# Editing a nanobody against a polymerase nucleotidyl transferase domain

The target was a polymerase nucleotidyl transferase domain-containing protein from unclassified Anaerolineae, possibly just one domain of it.

Target sequence: MAQSVAQISRLHGLDKKARLSRAVRASLSNFQNRALAMYPDAISRIILYGSYARGDATPESDLDVMVVIRREKQPTKTYIGGPGDIRWKKLVNAAVDSMVDDGPFVSVMVVGEEMYQSELPVTEAARDEGMVLWTAQPT

Starting nanobody: QVQLQESGGGLVQAGGSLRLSCAASGSDISGYQVGWYRQAPGKQREFVAISVLERTAEAGSVKGRFTISRDNAKNTVYLQMNSLEPEDTAVYYCNVRVLITHYWGQGTQVTVSA

This is the structural model for those sequences.
Amino acid sequence: MAQSVAQISRLHGLDKKARLSRAVRASLSNFQNRALAMYPDAISRIILYGSYARGDATPESDLDVMVVIRREKQPTKTYIGGPGDIRWKKLVNAAVDSMVDDGPFVSVMVVGEEMYQSELPVTEAARDEGMVLWTAQPT
Amino acid sequence: QVQLQESGGGLVQAGGSLRLSCAASGSDISGYQVGWYRQAPGKQREFVAISVLERTAEAGSVKGRFTISRDNAKNTVYLQMNSLEPEDTAVYYCNVRVLITHYWGQGTQVTVSA
């Protein structure tokens, strides 16, 4: 297994308010492993946000995950996180593939670093309330 | 910029069926994540069904009974609701996610009587 329950268990020390069930932890581990296998150099952060990060999720809540894409030295015409972004398409499929039986829908949002730092409600929530599941080494 | 209008809600007996529609205007919603959520009195809004790329997912409580679909030519999203139970009583909301922005309709009431 490319990722273990032990790696997810280390996240408990960062946010005791996010009481994650076994199904939720499995989905997050599955997603992180698939995402990093596909984009080990492009991803700067993977963040759990929303109700699961706040600790007020219900069994019917979405499992909200944000993937932050590292700044590119040579910007392309591809809009980060939109339908024309192949990385978004592959990460969405990875999120659906990461779901477990009777687990929540894994909802993935892909943003660039500049959008992540913006003052929009969703990105502020991710920064203020989110649990960082993985972060890249500084380069 | 996307406007969503739900229809098809109403009162139905337990065991019955309804089909909800969500007409989108302002932008073509093909290629974006679309979904149905519901909110019962005194509860948080919760996931019912999602369609994204050619994948669908349903909440466990409605799996096998509810089916999301879309008609891109009509820019419309549907929720077929079969074998309705009183616990399905709620306001049902259509959602479209465009990049980081969620667009919501005004909701349509579904009431399932015993």
């Amino acid at each position: 297994m490319a990722q273990s329950v032990a790696q997810i268990s280390r996240l408990h020390g960062l946010d005791k308010k996010a009481r994650l069930s076994r199904a939720v932890r499995a989905s997050l581990s599955n997603f992180q492993n698939r995402a990093l296998a596909m984009y080990p150099d492009a991803i700067s952060r993977i963040i759990l946000y929303g109700s699961y990060a706040r600790g007020d999720a219900t069994p019917e809540s979405d499992l909200d995950v944000m993937v932050v894409i590292r700044r590119e030295k040579q910007p392309t015409k591809t809009y980060i996180g939109g339908p024309g972004d192949i990385r978004w398409k592959k990460l969405v499929n990875a999120a659906v593939d990461s779901m477990v039986d009777d687990g929540p829908f894994v909802s993935v949002m892909v943003v660039g670093e500049e959008m992540y730092q913006s003052e929009l409600p969703v990105t502020e929530a991710a920064r203020d309330e989110g649990m960082v599941l993985w972060t890249a080494q500084p380069t | 910029q996307v406007q969503l209008q739900e229809s098809g809600g109403g009162l139905v007996q337990a065991g019955g069926s309804l089909r909800l529609s969500c007409a989108a205007s302002g932008s073509d919603i093909s290629g974006y994540q679309v979904g149905w959520y519901r909110q019962a009195p005194g509860k948080q809004r919760e996931f019912v069904a999602i369609s994204v790329l050619e994948r669908t997912a349903e909440a466990g409580s409605v799996k096998g009974r509810f089916t999301i679909s879309r008609d891109n030519a009509k820019n419309t999203v549907y929720l077929q609701m079969n074998s309705l139970e009183p616990e399905d009583t709620a306001v049902y909301y259509c959602n479209v996610r465009v990049l980081i922005t969620h667009y919501w309709g005004q909701g349509t009431q579904v009431t399932v009587s015993a």

Numbering is sequential along each chain, not by an antibody scheme. All structures and effects on binding here were computed, not measured.

The nanobody's CDR2 lay along a target helix running from Trp88 to Asp97, while CDR3 reached the strand bearing Ser107 and Met109. CDR1 touched target Pro83 and Phe105, and the framework met the acidic loop holding Glu60 and Asp62. Each mutant was built on the best design so far, called the working design.

## Leu99Asn/Ile100Met

In CDR3, Leu99 grazed the target, while Ile100 packed against target Met109, Leu120 and Val122. Compared with the starting design, the mutant showed essentially no change in predicted affinity. Asn99 met target Tyr79, and Met100 extended to Val111 and Met115, but the wider reach brought no net benefit.

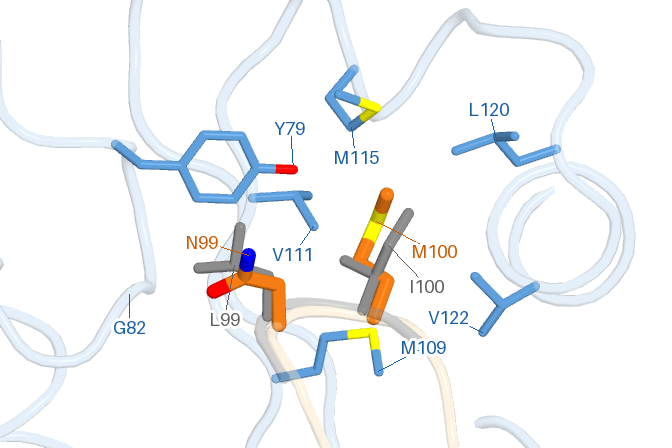
Leu99Asn/Ile100Met near target Tyr79, Met109 and Met115, with old side chains gray, new ones orange and target residues blue. Here and below, any dashes link polar atoms that lie close in one sampled model; a bond that most other predictions lack is treated as absent in the text.

## Asp28Ser/His102Arg

Neither Asp28 in CDR1 nor His102 in CDR3 had a steady target contact. Following these edits, the nanobody was predicted to bind more tightly, and it became the working design. Arg102 formed a salt bridge with target Asp62, while Ser28 made no lasting contact. The new charge pair was the likelier cause, though neither edit was tested alone.

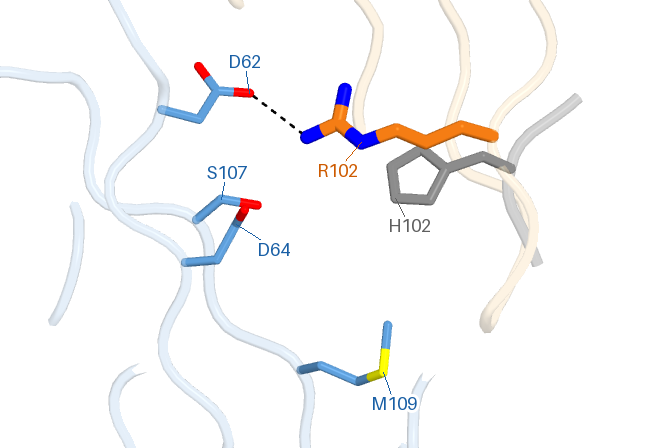
His102Arg with target Asp62, Asp64, Ser107 and Met109.

## Ser30Tyr/Leu99Ile

Ser30 brushed target Pro83, and Leu99 now rested on target Ile80. The computed call was worse. Tyr30 found no partner, Ile99 moved to target Tyr79, and binder Gln33 lost a hydrogen bond to target Ser107. Either edit may have disturbed how the loops sat.

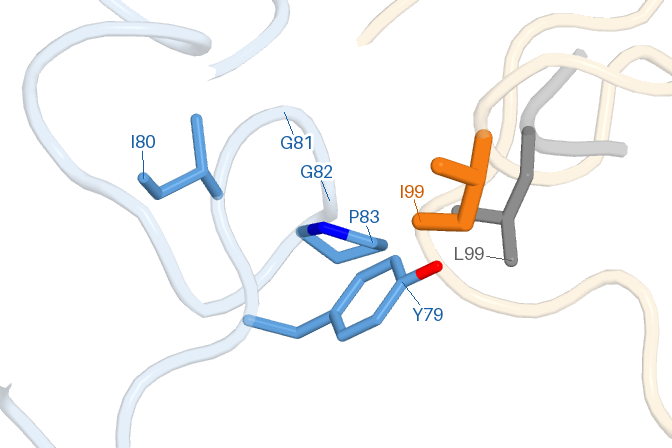
Leu99Ile with target Tyr79, Ile80 and Pro83.

## Ile50Leu

Ile50 in CDR2 lay against target Phe105. Relative to the working design, predicted affinity was about unchanged. Leu50 kept that contact, suggesting that the aromatic ring accepted either hydrophobic shape.

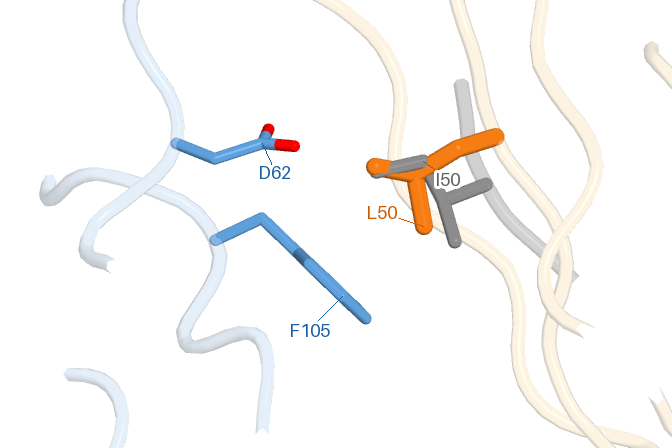
Ile50Leu with target Asp62 and Phe105.

## Ser30Asn/Ile50Tyr

These edits replaced Ser30, at the edge of target Pro83, and Ile50, on target Phe105. The mutant was expected to bind about as tightly as the working design. Tyr50 covered target Met99 and Phe105, but binder Ala57 lost both, so the ring may simply have taken over its neighbour's job. Asn30 remained peripheral.

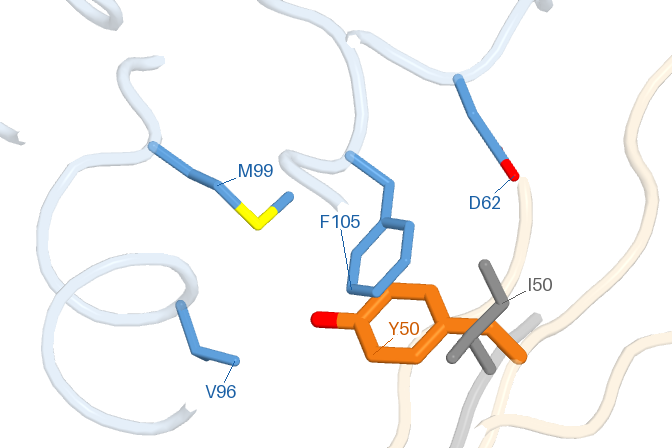
Ile50Tyr with target Val96, Met99 and Phe105.

## Gly31Ser/Arg97His

Gly31 skimmed target Pro83 and Trp88. Arg97 in CDR3 made a salt bridge with target Asp64, hydrogen-bonded to Ser107 and packed on Met109. The prediction came out worse. Ser31 settled against target Pro83, but His97 hardly reached the strand. Shorter and mostly uncharged, histidine was probably a poor partner for the aspartate.

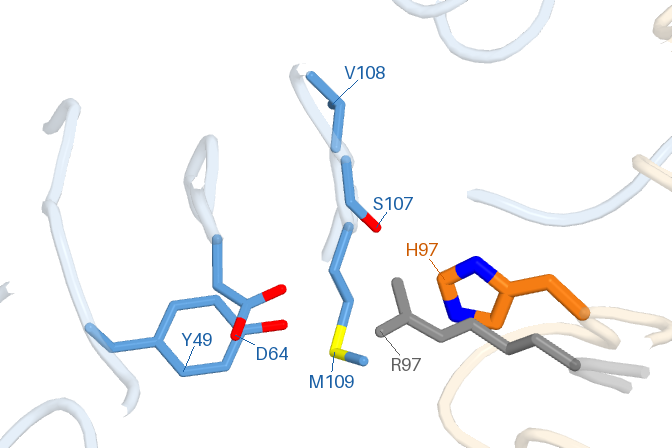
Arg97His with target Asp64, Ser107 and Met109.

## Glu58Tyr/Ile100Val

Glu58 in CDR2 had no stable contact, while Ile100 sat among target Ile80, Met109, Leu120 and Val122. The mutant showed a gain in predicted affinity over the working design and replaced it. Tyr58 found no partner either, and Val100 kept the same neighbours except Leu120, so the contacts did not explain the gain. Removing a negative charge facing an acidic target might have helped.

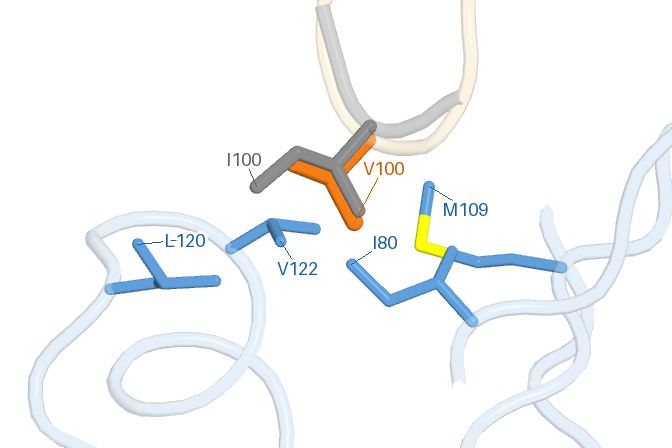
Ile100Val with target Ile80, Met109, Leu120 and Val122.

## Arg55Gly

Arg55 in CDR2 hydrogen-bonded to target Asn93, lay over Val96 and formed a salt bridge with Asp97. After this edit, the nanobody was predicted to bind far less tightly. Gly55 held none of those contacts, which pointed to this side chain as a major anchor on the helix.

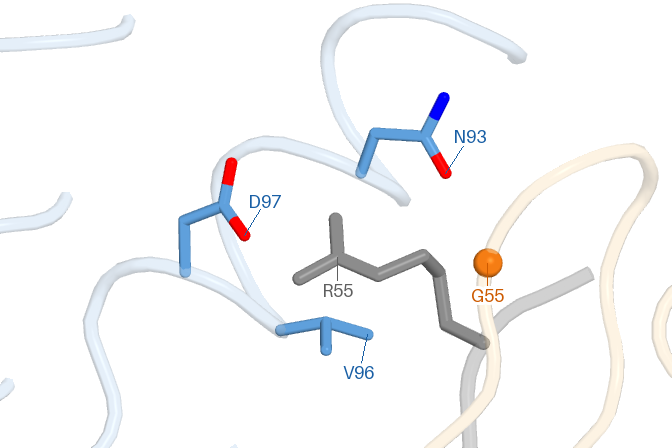
Arg55Gly with target Asn93, Val96 and Asp97.

## Gly31Leu/Arg55Gly

Gly31 lightly touched target Pro83 and Trp88, while Arg55 gripped the target helix. The computed verdict was far worse. Leu31 packed against target Pro83, but Gly55 only brushed Asn93, and binder Leu53 lost target Val92. The added CDR1 packing apparently could not replace the anchor.

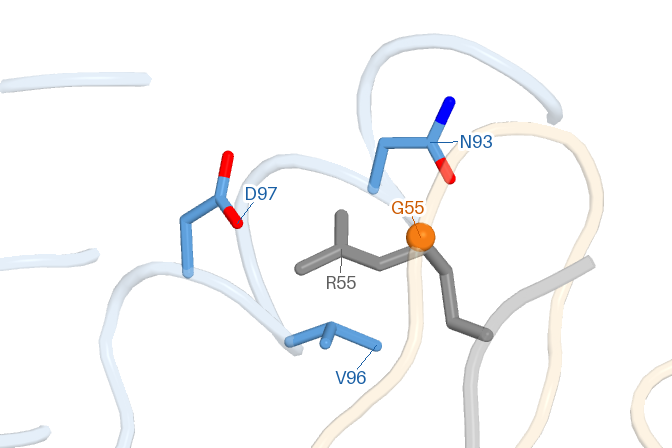
Arg55Gly with target Asn93, Val96 and Asp97.

## Tyr32Leu/Val100Phe

Tyr32 in CDR1 rested on target Pro83, and Val100 on target Ile80, Met109 and Val122. Against the working design, the mutant lost predicted affinity. Leu32 let go of the proline, while Phe100 spread toward target Tyr79, Val111, Met115 and Leu120, leaving Ile80 and Val122. Losing the tyrosine's packing was a plausible cause, but the edits were not separated.

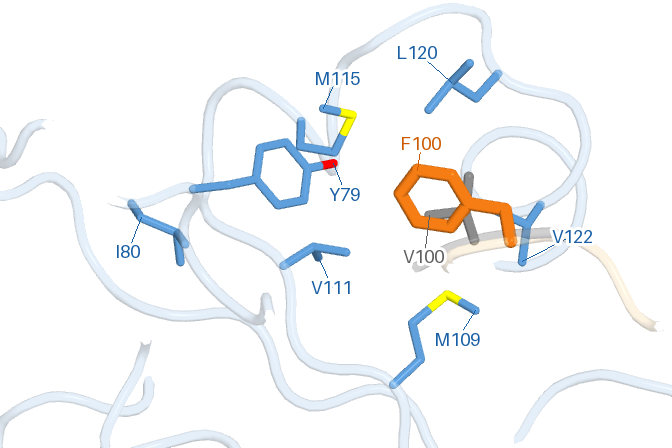
Val100Phe with target Tyr79, Met109, Met115 and Val122.

## Gln33Ile

Gln33 in CDR1 packed on target Phe105 and hydrogen-bonded to Ser107. With this edit, binding was expected to weaken. Ile33 could not make the hydrogen bond and scarcely touched the ring, suggesting that glutamine's reach and polar tip suited this spot.

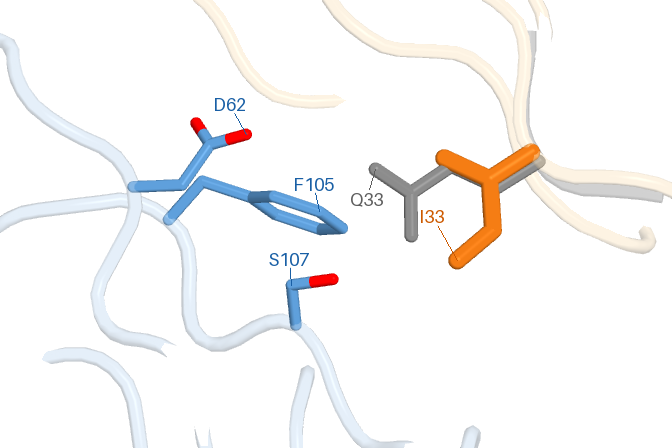
Gln33Ile with target Asp62, Phe105 and Ser107.

## Arg55His/Val100Tyr

Arg55 held target Asn93, Val96 and Asp97, while Val100 occupied the hydrophobic patch around target Met109. The predicted call was no real difference. His55 kept the Asn93 hydrogen bond and Val96 packing without the salt bridge. Tyr100 packed more widely and hydrogen-bonded to the backbone of target Ile80. Either the salt bridge was dispensable or the tyrosine made up for it.

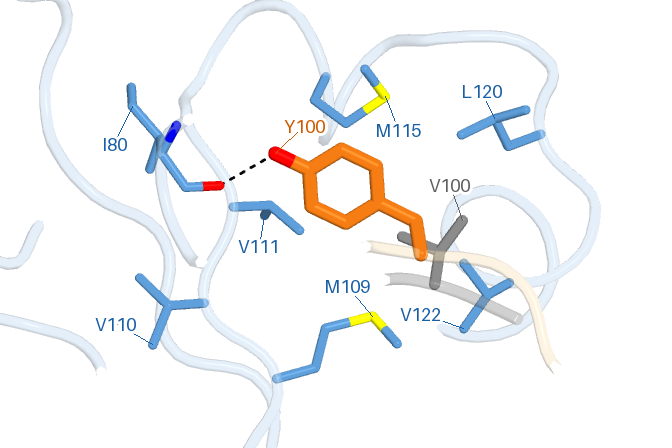
Val100Tyr with target Ile80, Met109, Met115 and Leu120.

## Gln33Ile/Arg97Lys

Gln33 and Arg97 both hydrogen-bonded to target Ser107, with the glutamine also on Phe105 and the arginine paired with Asp64. Predicted affinity stayed close to that of the working design. Ile33 packed on target Phe105, and Lys97 bridged both Asp62 and Asp64. Since Gln33Ile alone had been unfavorable, the lysine probably offset its cost.

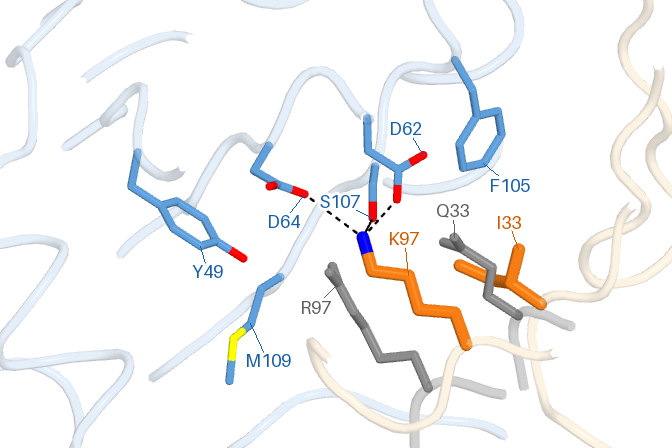
Gln33Ile/Arg97Lys with target Asp62, Asp64, Phe105 and Ser107.

## Arg97Lys

Here only Arg97, the partner of target Asp64 and Ser107, was replaced. The mutant was predicted to bind more tightly and became the working design. Lys97 kept both partners and added target Asp62, its compact charged tip apparently fitting between the aspartates. The framework also resettled: binder Gln44 met target Pro59, binder Arg45 made a backbone hydrogen bond with target Glu60, and binder Glu46 no longer crowded that like charge.

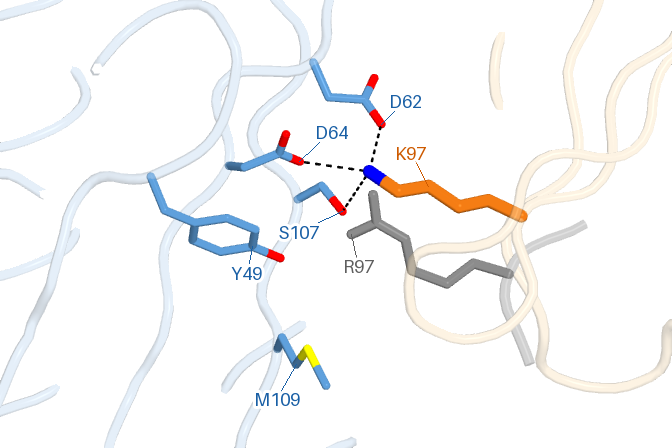
Arg97Lys with target Asp62, Asp64 and Ser107.

## Gly31Ala

Gly31 made only glancing contact with target Pro83 and Trp88. The computed call was no appreciable change. Ala31 packed on the proline, but this small contact seemed to add little.

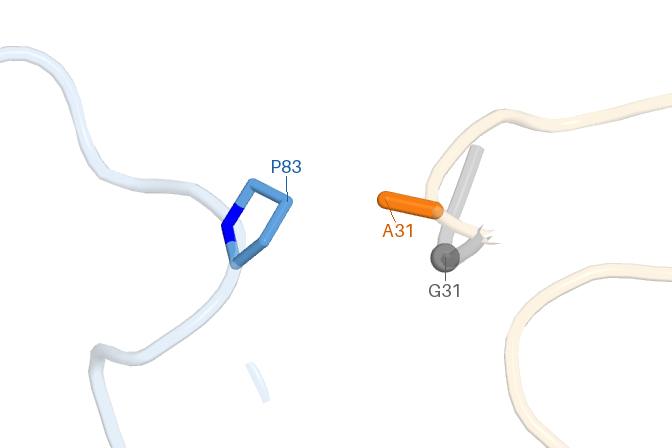
Gly31Ala with target Pro83.

## Gln33Asn/Leu53Pro

Gln33 now hydrogen-bonded to target Asp62 and Ser107 and lay on Phe105. Leu53 in CDR2 covered target Trp88, Lys89 and Val92. Compared with the working design, predicted affinity fell. The pose shifted: Asn33 traded its partners for target Trp88, Pro53 lost Val92, and binder Glu46 again approached target Glu60. A shorter amide, a stiffer loop or both could have been responsible.

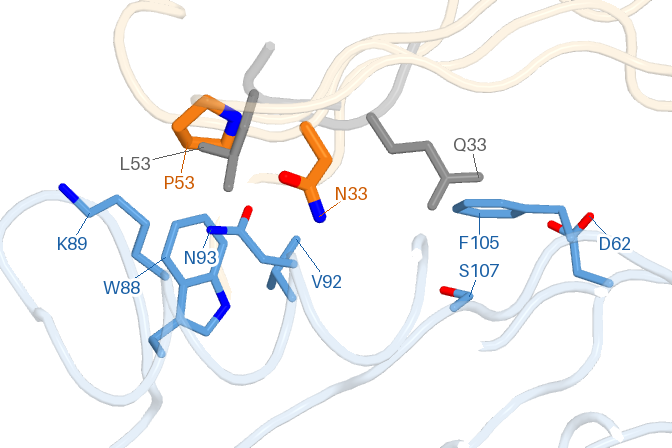
Gln33Asn/Leu53Pro with target Asp62, Trp88, Val92 and Ser107.

## Arg55Gln/Arg102His

Arg55 and Arg102 formed salt bridges with target Asp97 and Asp62, respectively. Following these edits, the nanobody was expected to bind far less tightly. No reliable pose emerged, so new contacts could not be assigned. Removing positive charge at two separate acidic sites may have been too much.

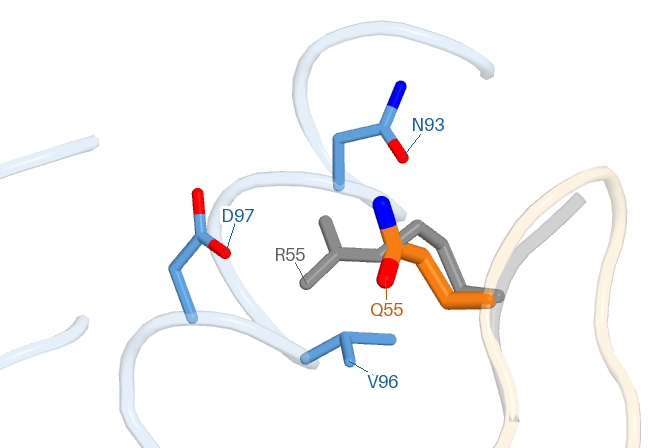
Arg55Gln, laid onto the earlier design's pose, with target Asn93, Val96 and Asp97.

## The final design

The best design carried Asp28Ser/Glu58Tyr/Arg97Lys/Ile100Val/His102Arg. It was predicted to bind far better than the start, with a confidently modelled interface.

Final nanobody: QVQLQESGGGLVQAGGSLRLSCAASGSSISGYQVGWYRQAPGKQREFVAISVLERTAYAGSVKGRFTISRDNAKNTVYLQMNSLEPEDTAVYYCNVKVLVTRYWGQGTQVTVSA

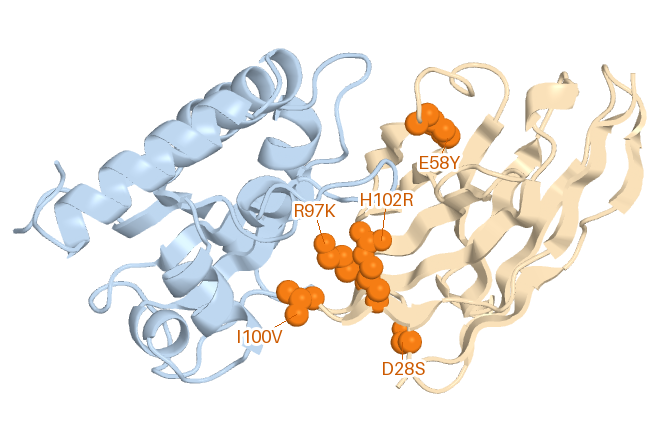
The final complex, with the target pale blue, the binder pale orange and side chains that differ from the start as orange spheres.

## What this target wants

The predictions favored positive charge facing target Asp62 and Asp64, with lysine preferred to arginine at binder position 97 and arginine carried at 102. Binder position 55 needed a side chain able to hold target Asn93 and Val96. Arginine did so and also paired with Asp97, while histidine was tolerated alongside Tyr100. Glutamine at binder position 33 supplied hydrogen bonds beside target Phe105.

Hydrophobic contacts completed the modelled interface: binder Tyr32 on target Pro83, isoleucine or leucine at 50 on Phe105, Leu53 on the helix, and Val100 on the Met109 patch. Extra bulk at binder positions 31, 50 or 100 brought no evident gain. The predictions argued against glycine at 55, isoleucine at 33 and, less directly, histidine at 97 or the loss of both arginines at 55 and 102.